How does a small helical protein hold on to a surface that is partly oily and partly charged? It has to cover the exposed hydrophobic side chains while offering partners to the polar groups beside them. That was the problem posed by this site on muscle fatty acid-binding protein from Elateroidea, and the starting point was an 84-residue minibinder. A structure prediction model produced all the structures and binding outcomes that follow, so none is a measurement.

The target sequence: MALDAFLGKKYKLESSENFDEYLKAIGVNIMLRKVANTASPVVELTKSGDQYTISSVTTFRTIVVSFKDGVEFETDTVDGRKVKSTITVDGTTLHEVQKDASGKEHTIDRLFSENEIKMVLKYDDIVCIRIYKSQ

The starting binder: QKKKKKKKKLKGLSKKERKEVLEEELEDLLERLERLQKLKEKIKEYLDKRGVSRRLKRRIIKFVENKMDPVIPKIFEVQKKLEQ

Computed backbone of the complex, before any changes:
Amino acid sequence: MALDAFLGKKYKLESSENFDEYLKAIGVNIMLRKVANTASPVVELTKSGDQYTISSVTTFRTIVVSFKDGVEFETDTVDGRKVKSTITVDGTTLHEVQKDASGKEHTIDRLFSENEIKMVLKYDDIVCIRIYKSQ
Amino acid sequence: QKKKKKKKKLKGLSKKERKEVLEEELEDLLERLERLQKLKEKIKEYLDKRGVSRRLKRRIIKFVENKMDPVIPKIFEVQKKLEQ
Repeated sequence: MALDAFLGKKYKLESSENFDEYLKAIGVNIMLRKVANTASPVVELTKSGDQYTISSVTTFRTIVVSFKDGVEFETDTVDGRKVKSTITVDGTTLHEVQKDASGKEHTIDRLFSENEIKMVLKYDDIVCIRIYKSQ
Repeated sequence: QKKKKKKKKLKGLSKKERKEVLEEELEDLLERLERLQKLKEKIKEYLDKRGVSRRLKRRIIKFVENKMDPVIPKIFEVQKKLEQ
């Protein structure tokens, strides 16, 4: 499994483009956007059996998402709204589709490499790019 | 000015006055966080231009992040009071 080469590695956010615009478009209020825009999370992917876990750690919050390849699960947006998510594994890329209660979709792609994770968030015409670098 | 009202005690204030004091405090905290974020980005740019090692860059940036870290819990604390 090509993705297994990156299990247990920690990557810290070093650059972000259009994140505020993305959060605004998905409906996150301005206070949460200002806090979120200043966070520099450390992300780690782990695996136990057939279950993957993505952790995202800041000084004030730890977000943990566990999933099986291609199996839909329920999770929360940063502002606490419920969404249905499916994450699929494709080589060294995680493809995530989130669908809210109204059926609107947004995608989160995570492209893993030795030195970085490139995160690409898409909603409508907005493309947000966040680069995490290995520690 | 609005900044001069921060840290006022809430006891004895009307509901409207309490809300105004808390909103001013929240605004001040968010402005401080934004200024620190801008400082962090300026320092990153400077260090990149100087060609400083990634290890040293991370150490220097950590000092700025340590200044930002205490501000965020205060923001959430004030937000919680506004919801009362």

The binder presented two helices to a target helix running through Met31, Val35 and Thr38, to the neighboring Thr59–Phe60 loop, and to strands carrying Lys12 and Glu14. Each variant was compared with the template, the best design up to that point. Swaps always refer to the binder.

We began with Arg58→Val/Ile75→Val, both in the second helix. Arg58 had a salt bridge to the target's Glu14, a hydrogen bond to its Ser134 backbone and contact with its Gln135, while Ile75 lay against its Met31 and Val35. The pair was predicted to be tolerated, and the template stayed. Val58 only grazed Glu14, but Val75 kept both hydrophobic partners, suggesting that the arginine's polar links were dispensable.

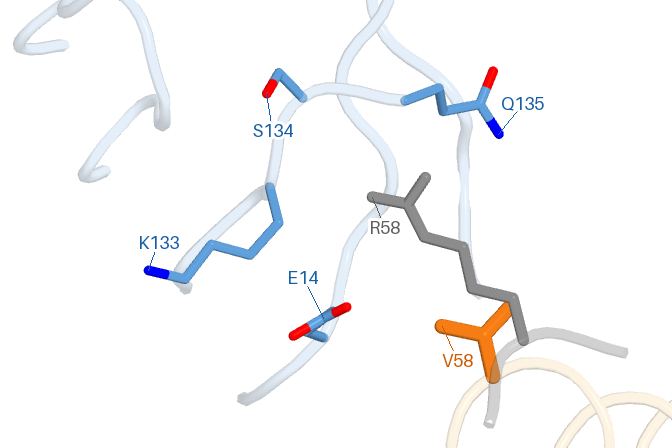
Arg58→Val near the target's Glu14, Lys133, Ser134 and Gln135, with the old side chain gray, the new one orange and target residues blue. Throughout, dashed lines are the polar contacts of just the one model drawn; the text goes by what most predictions agree on, which may be fewer bonds.

Leu33→Phe/Asp69→Phe altered both helices. Leu33 had rested on the target's Val35 and Thr38, and Asp69 had hydrogen-bonded to its Thr59. This was predicted to destabilize the complex severely. No reliable pose emerged; crowding by either ring, or the missing hydrogen bond, could have been responsible.

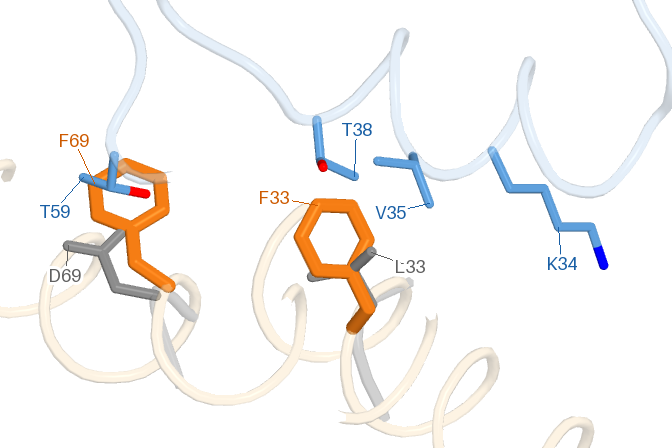
Leu33→Phe/Asp69→Phe, overlaid on the template's pose, with the target's Lys34, Val35, Thr38 and Thr59.

Glu34→Asp shortened a first-helix acid that lay along the target's Lys34 and paired with its charge. Predicted binding was essentially unchanged, so the template stood. Aspartate kept the salt bridge, apparently making the lost packing unimportant.

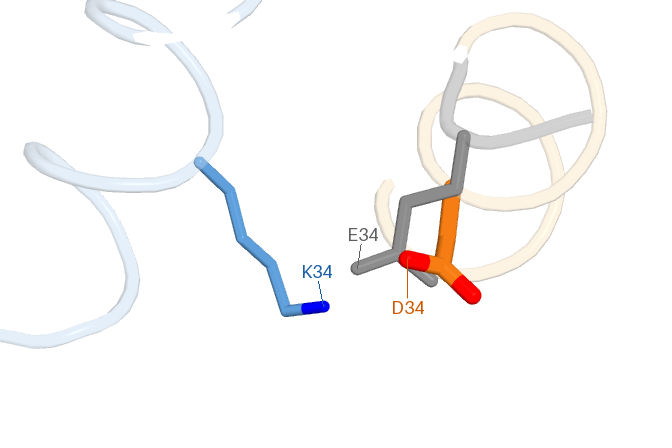
Glu34→Asp beside the target's Lys34.

Arg58→Glu reversed the charge facing the target's Glu14, Ser134 and Gln135. It was computed to be neutral and was not adopted. The glutamate found no lasting partner, direct evidence that Arg58 contributed little in this model.

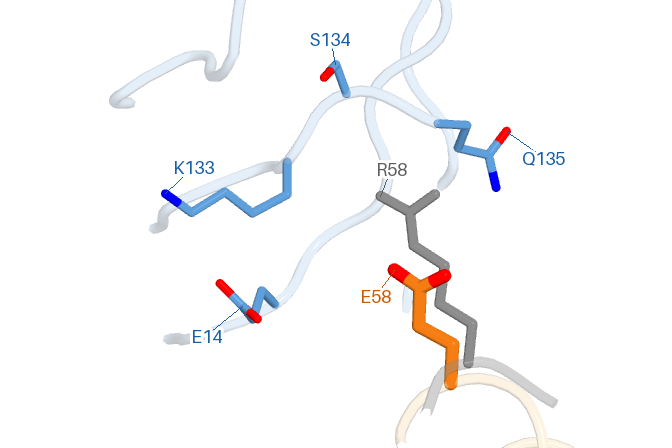
Arg58→Glu with the target's Glu14, Lys133, Ser134 and Gln135.

Next came Gln37→Asn/Glu65→Pro. Gln37, in the first helix, had touched the target's Thr38, and Glu65, in the second, had formed a salt bridge with its Lys12. The modelled interface deteriorated. Asparagine still reached Thr38, whereas proline held nothing steadily. Proline also disrupts helices, making it the likelier culprit, though the swaps were not separated.

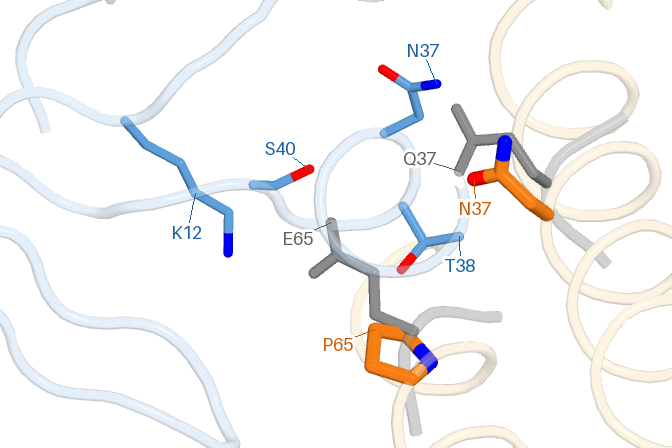
Gln37→Asn/Glu65→Pro with the target's Lys12, Asn37, Thr38 and Ser40.

Ile72→Met changed a second-helix residue nestled against the target's Val35 and Phe60. This alone was predicted to diminish binding sharply, and the binder could no longer be placed with confidence. Both residues are hydrophobic, so shape probably mattered: a flexible, unbranched chain may not fill the space as compact isoleucine did.

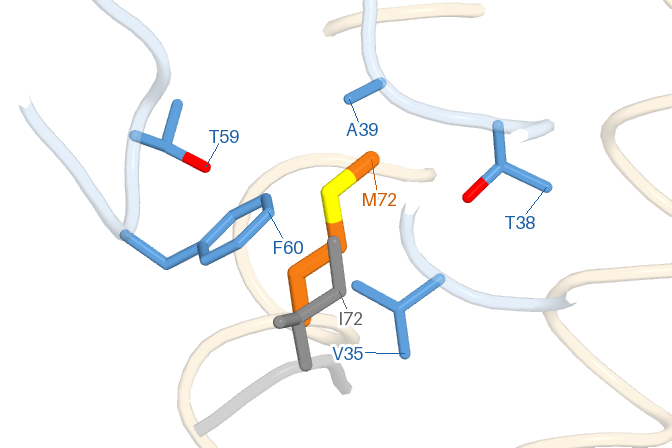
Ile72→Met among the target's Val35, Thr38, Ala39, Thr59 and Phe60.

Glu34→Arg/Glu65→Asp involved the acids paired with the target's Lys34 and Lys12, respectively. The combination was computed to be highly unfavorable and gave no dependable structure. Arginine might have repelled Lys34, and aspartate might have fallen short of Lys12.

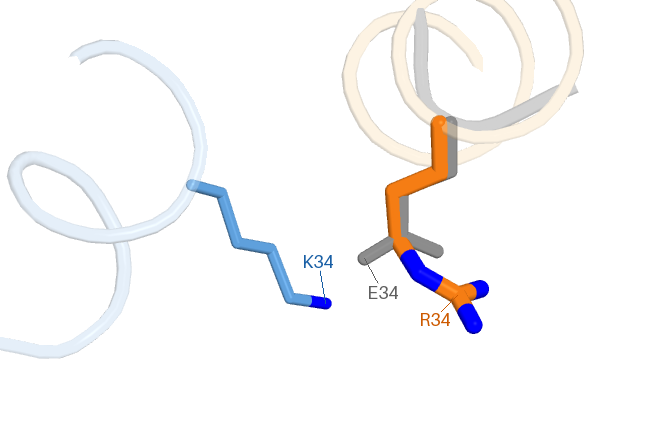
Glu34→Arg, superimposed on the template's pose, beside the target's Lys34.

In Arg54→Tyr/Ile75→Thr, the second-helix arginine had only brushed the target's Glu14, Lys133 and Ser134, while the isoleucine had covered its Met31 and Val35. Predicted stability hardly moved, and the template remained. Tyr54 hydrogen-bonded to the target's Gln135 and the binder's Lys57 picked up Glu14, but Thr75 scarcely reached its hydrophobic neighbors. Gains and losses may have cancelled.

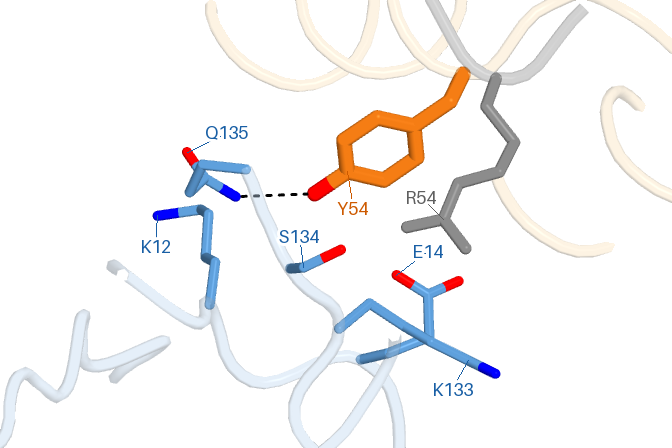
Arg54→Tyr with the target's Lys12, Glu14, Lys133, Ser134 and Gln135.

Lys44→Asn/Ile75→Phe replaced a first-helix lysine that hydrogen-bonded to the backbone of the target's Glu14, along with the isoleucine on its Met31 and Val35. This was predicted to be very damaging, leaving the pose uncertain. Position 75 had accepted smaller residues, so the ring may have been too large, but asparagine's short reach was an equally possible cause.

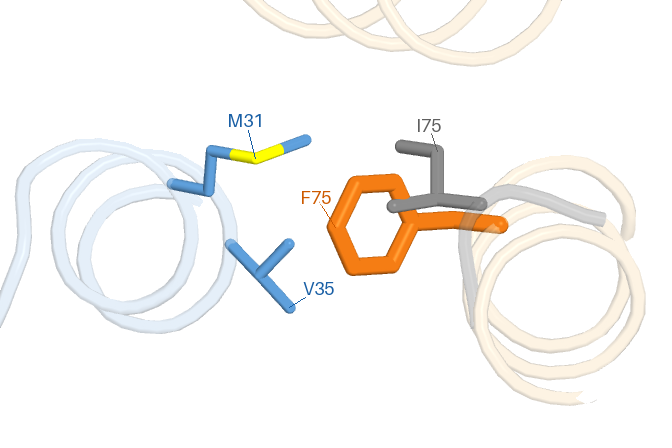
Ile75→Phe against the target's Met31 and Val35.

Arg54→Tyr/Met68→Ala again replaced the loosely engaged arginine, now with a second-helix methionine that touched the target's Thr38. The pair was predicted to stabilize the complex and became the template. Tyr54 skimmed the target's Glu14 and Lys133, Ala68 had no persistent contact, and the binder's Lys57 took over the Glu14 salt bridge from Arg58. Those contacts did not explain the gain, and neither swap was tested alone.

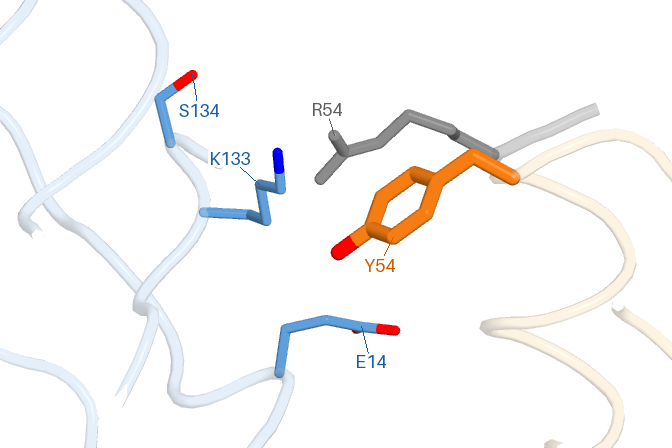
Arg54→Tyr near the target's Glu14, Lys133 and Ser134.

On that template came Leu30→Tyr/Phe76→Asp. Leu30, in the first helix, had contacted the target's Met31 and Lys34; Phe76, in the second, had spanned its Met31, Leu32, Val35 and Phe60. The prediction was a steep loss of binding, with no trustworthy pose. Putting a charge into that oily patch was probably costly, and the bulkier tyrosine may have contributed.

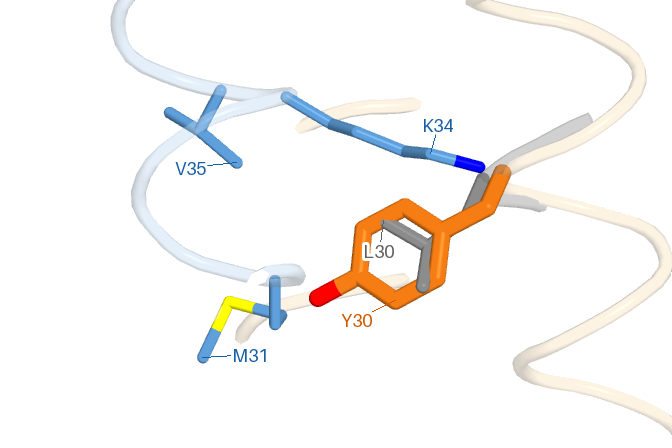
Leu30→Tyr, laid onto the template's pose, with the target's Met31, Lys34 and Val35.

Leu26→Phe enlarged a first-helix residue that had no regular contact with the target. It was computed to be unfavorable. The ring reached the target's Met31, but the binder's Ile75 lost the target's Val35, so a new contact at the edge seemed to disturb more central packing.

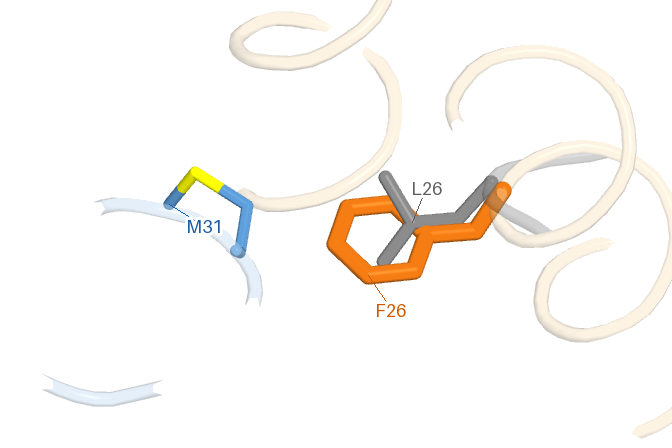
Leu26→Phe next to the target's Met31.

Gln37→Arg lengthened the side chain resting on the target's Thr38. The modelled interface improved, and this swap was carried forward. Arginine lay against the target's Asn37, although the binder's Glu34 lost its salt bridge in this model. A long chain with a polar tip plausibly suited this exposed end of the target helix.

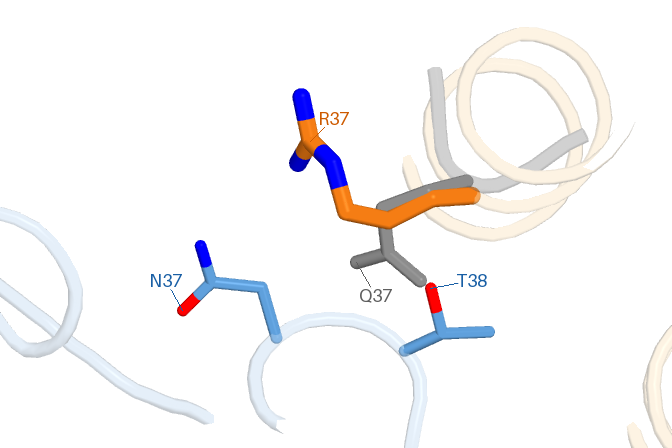
Gln37→Arg with the target's Asn37 and Thr38.

Glu65→Asp/Phe76→Tyr made two chemically modest changes. Glu65 by now bonded to both Lys12 and Ser40 of the target, and Phe76 still covered its hydrophobic patch. Together they were predicted to destabilize the complex greatly. Aspartate hardly reached either partner, and tyrosine kept the target's Leu32, Val35 and Phe60 but lost Met31. Either the shorter acid or a hydroxyl in oily surroundings could have accounted for it.

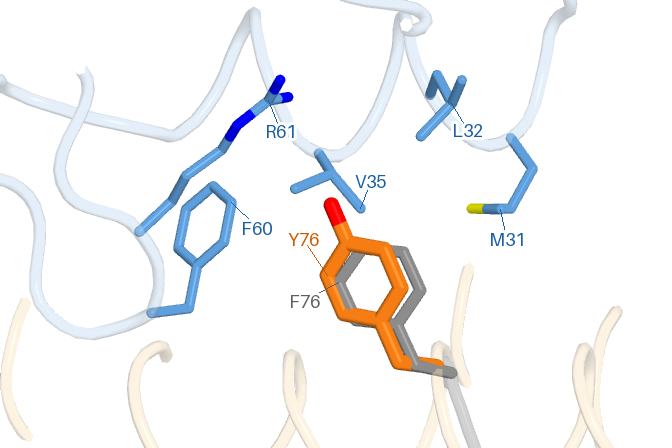
Phe76→Tyr among the target's Met31, Leu32, Val35, Phe60 and Arg61.

Leu30→Arg/Lys44→Leu removed the leucine on the target's Met31 and Lys34 and the lysine bonded to its Glu14 backbone. This was predicted to be severely damaging, and no convincing arrangement was found. Arginine would have brought positive charge near Lys34, while a leucine side chain cannot donate a hydrogen bond; either might have mattered.

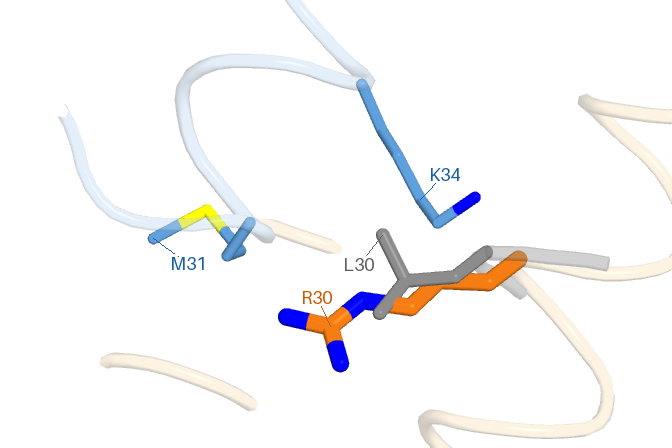
Leu30→Arg, placed on the template's pose, beside the target's Met31 and Lys34.

Lys40→Arg changed a first-helix residue that hydrogen-bonded to the target's Ser40 and the backbone of its Thr38. It was predicted to boost binding and entered the template. Arginine kept those bonds, added one to the target's Asn37 backbone and leaned on Thr38. Its broad guanidinium group was probably better able to satisfy the free carbonyls where the target helix ends.

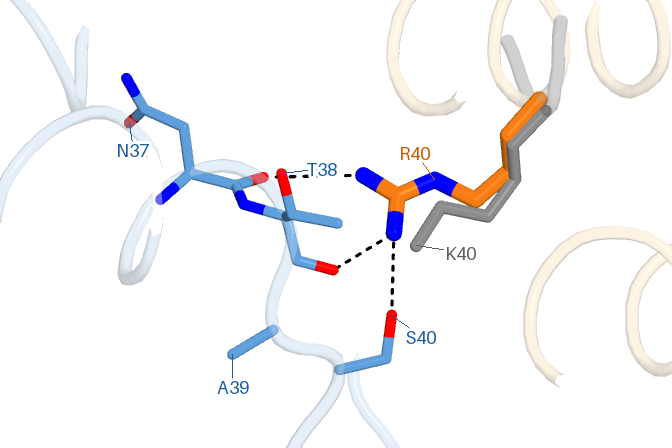
Lys40→Arg with the target's Asn37, Thr38, Ala39 and Ser40.

Leu30→Phe put a ring where leucine met the target's Met31 and Lys34. The modelled interface deteriorated badly. Phenylalanine kept both partners, yet the binder's Ile75 came off the target's Val35, as it had with Leu26→Phe. Extra bulk here may have wedged the surfaces apart.

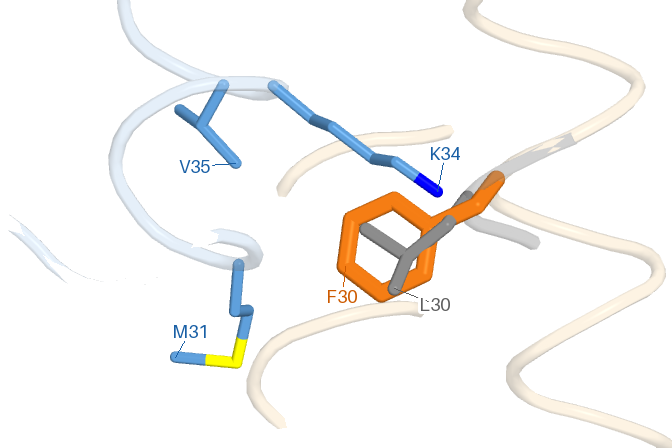
Leu30→Phe with the target's Met31, Lys34 and Val35.

The best design overall therefore carried Gln37→Arg/Lys40→Arg/Arg54→Tyr/Met68→Ala. It had a confidently modelled interface and was predicted to bind far better than the starting binder.

Its sequence: QKKKKKKKKLKGLSKKERKEVLEEELEDLLERLERLRKLREKIKEYLDKRGVSYRLKRRIIKFVENKADPVIPKIFEVQKKLEQ

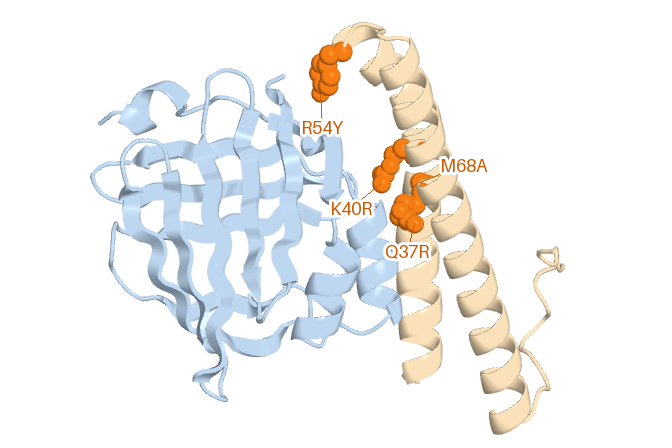
The whole final complex, with the target pale blue, the binder pale orange and side chains that differ from the start as orange spheres.

So what does this target want? The predictions favor closely fitted hydrophobic side chains over its Met31, Leu32, Val35 and Phe60, supplied by the binder's Leu30, Leu33, Ile72, Ile75 and Phe76. Single swaps support leucine at 30 and isoleucine at 72 most directly, while position 75 accepted smaller residues. Around that core, they favor binder arginines at 37 and 40, reaching the end of the target helix, and an acid of either length at 34, facing the target's Lys34.

The binder's Lys44, Glu65, Asp69 and Phe76 look worth keeping, although they were only changed in pairs. Tyr54 and Ala68 were favorable together, and position 58 was permissive. The predictions argue against rings at binder positions 26 and 30 and methionine at 72 and, less certainly, against polar groups at 76, a shorter acid or proline at 65, and positive charge facing the target's Lys34.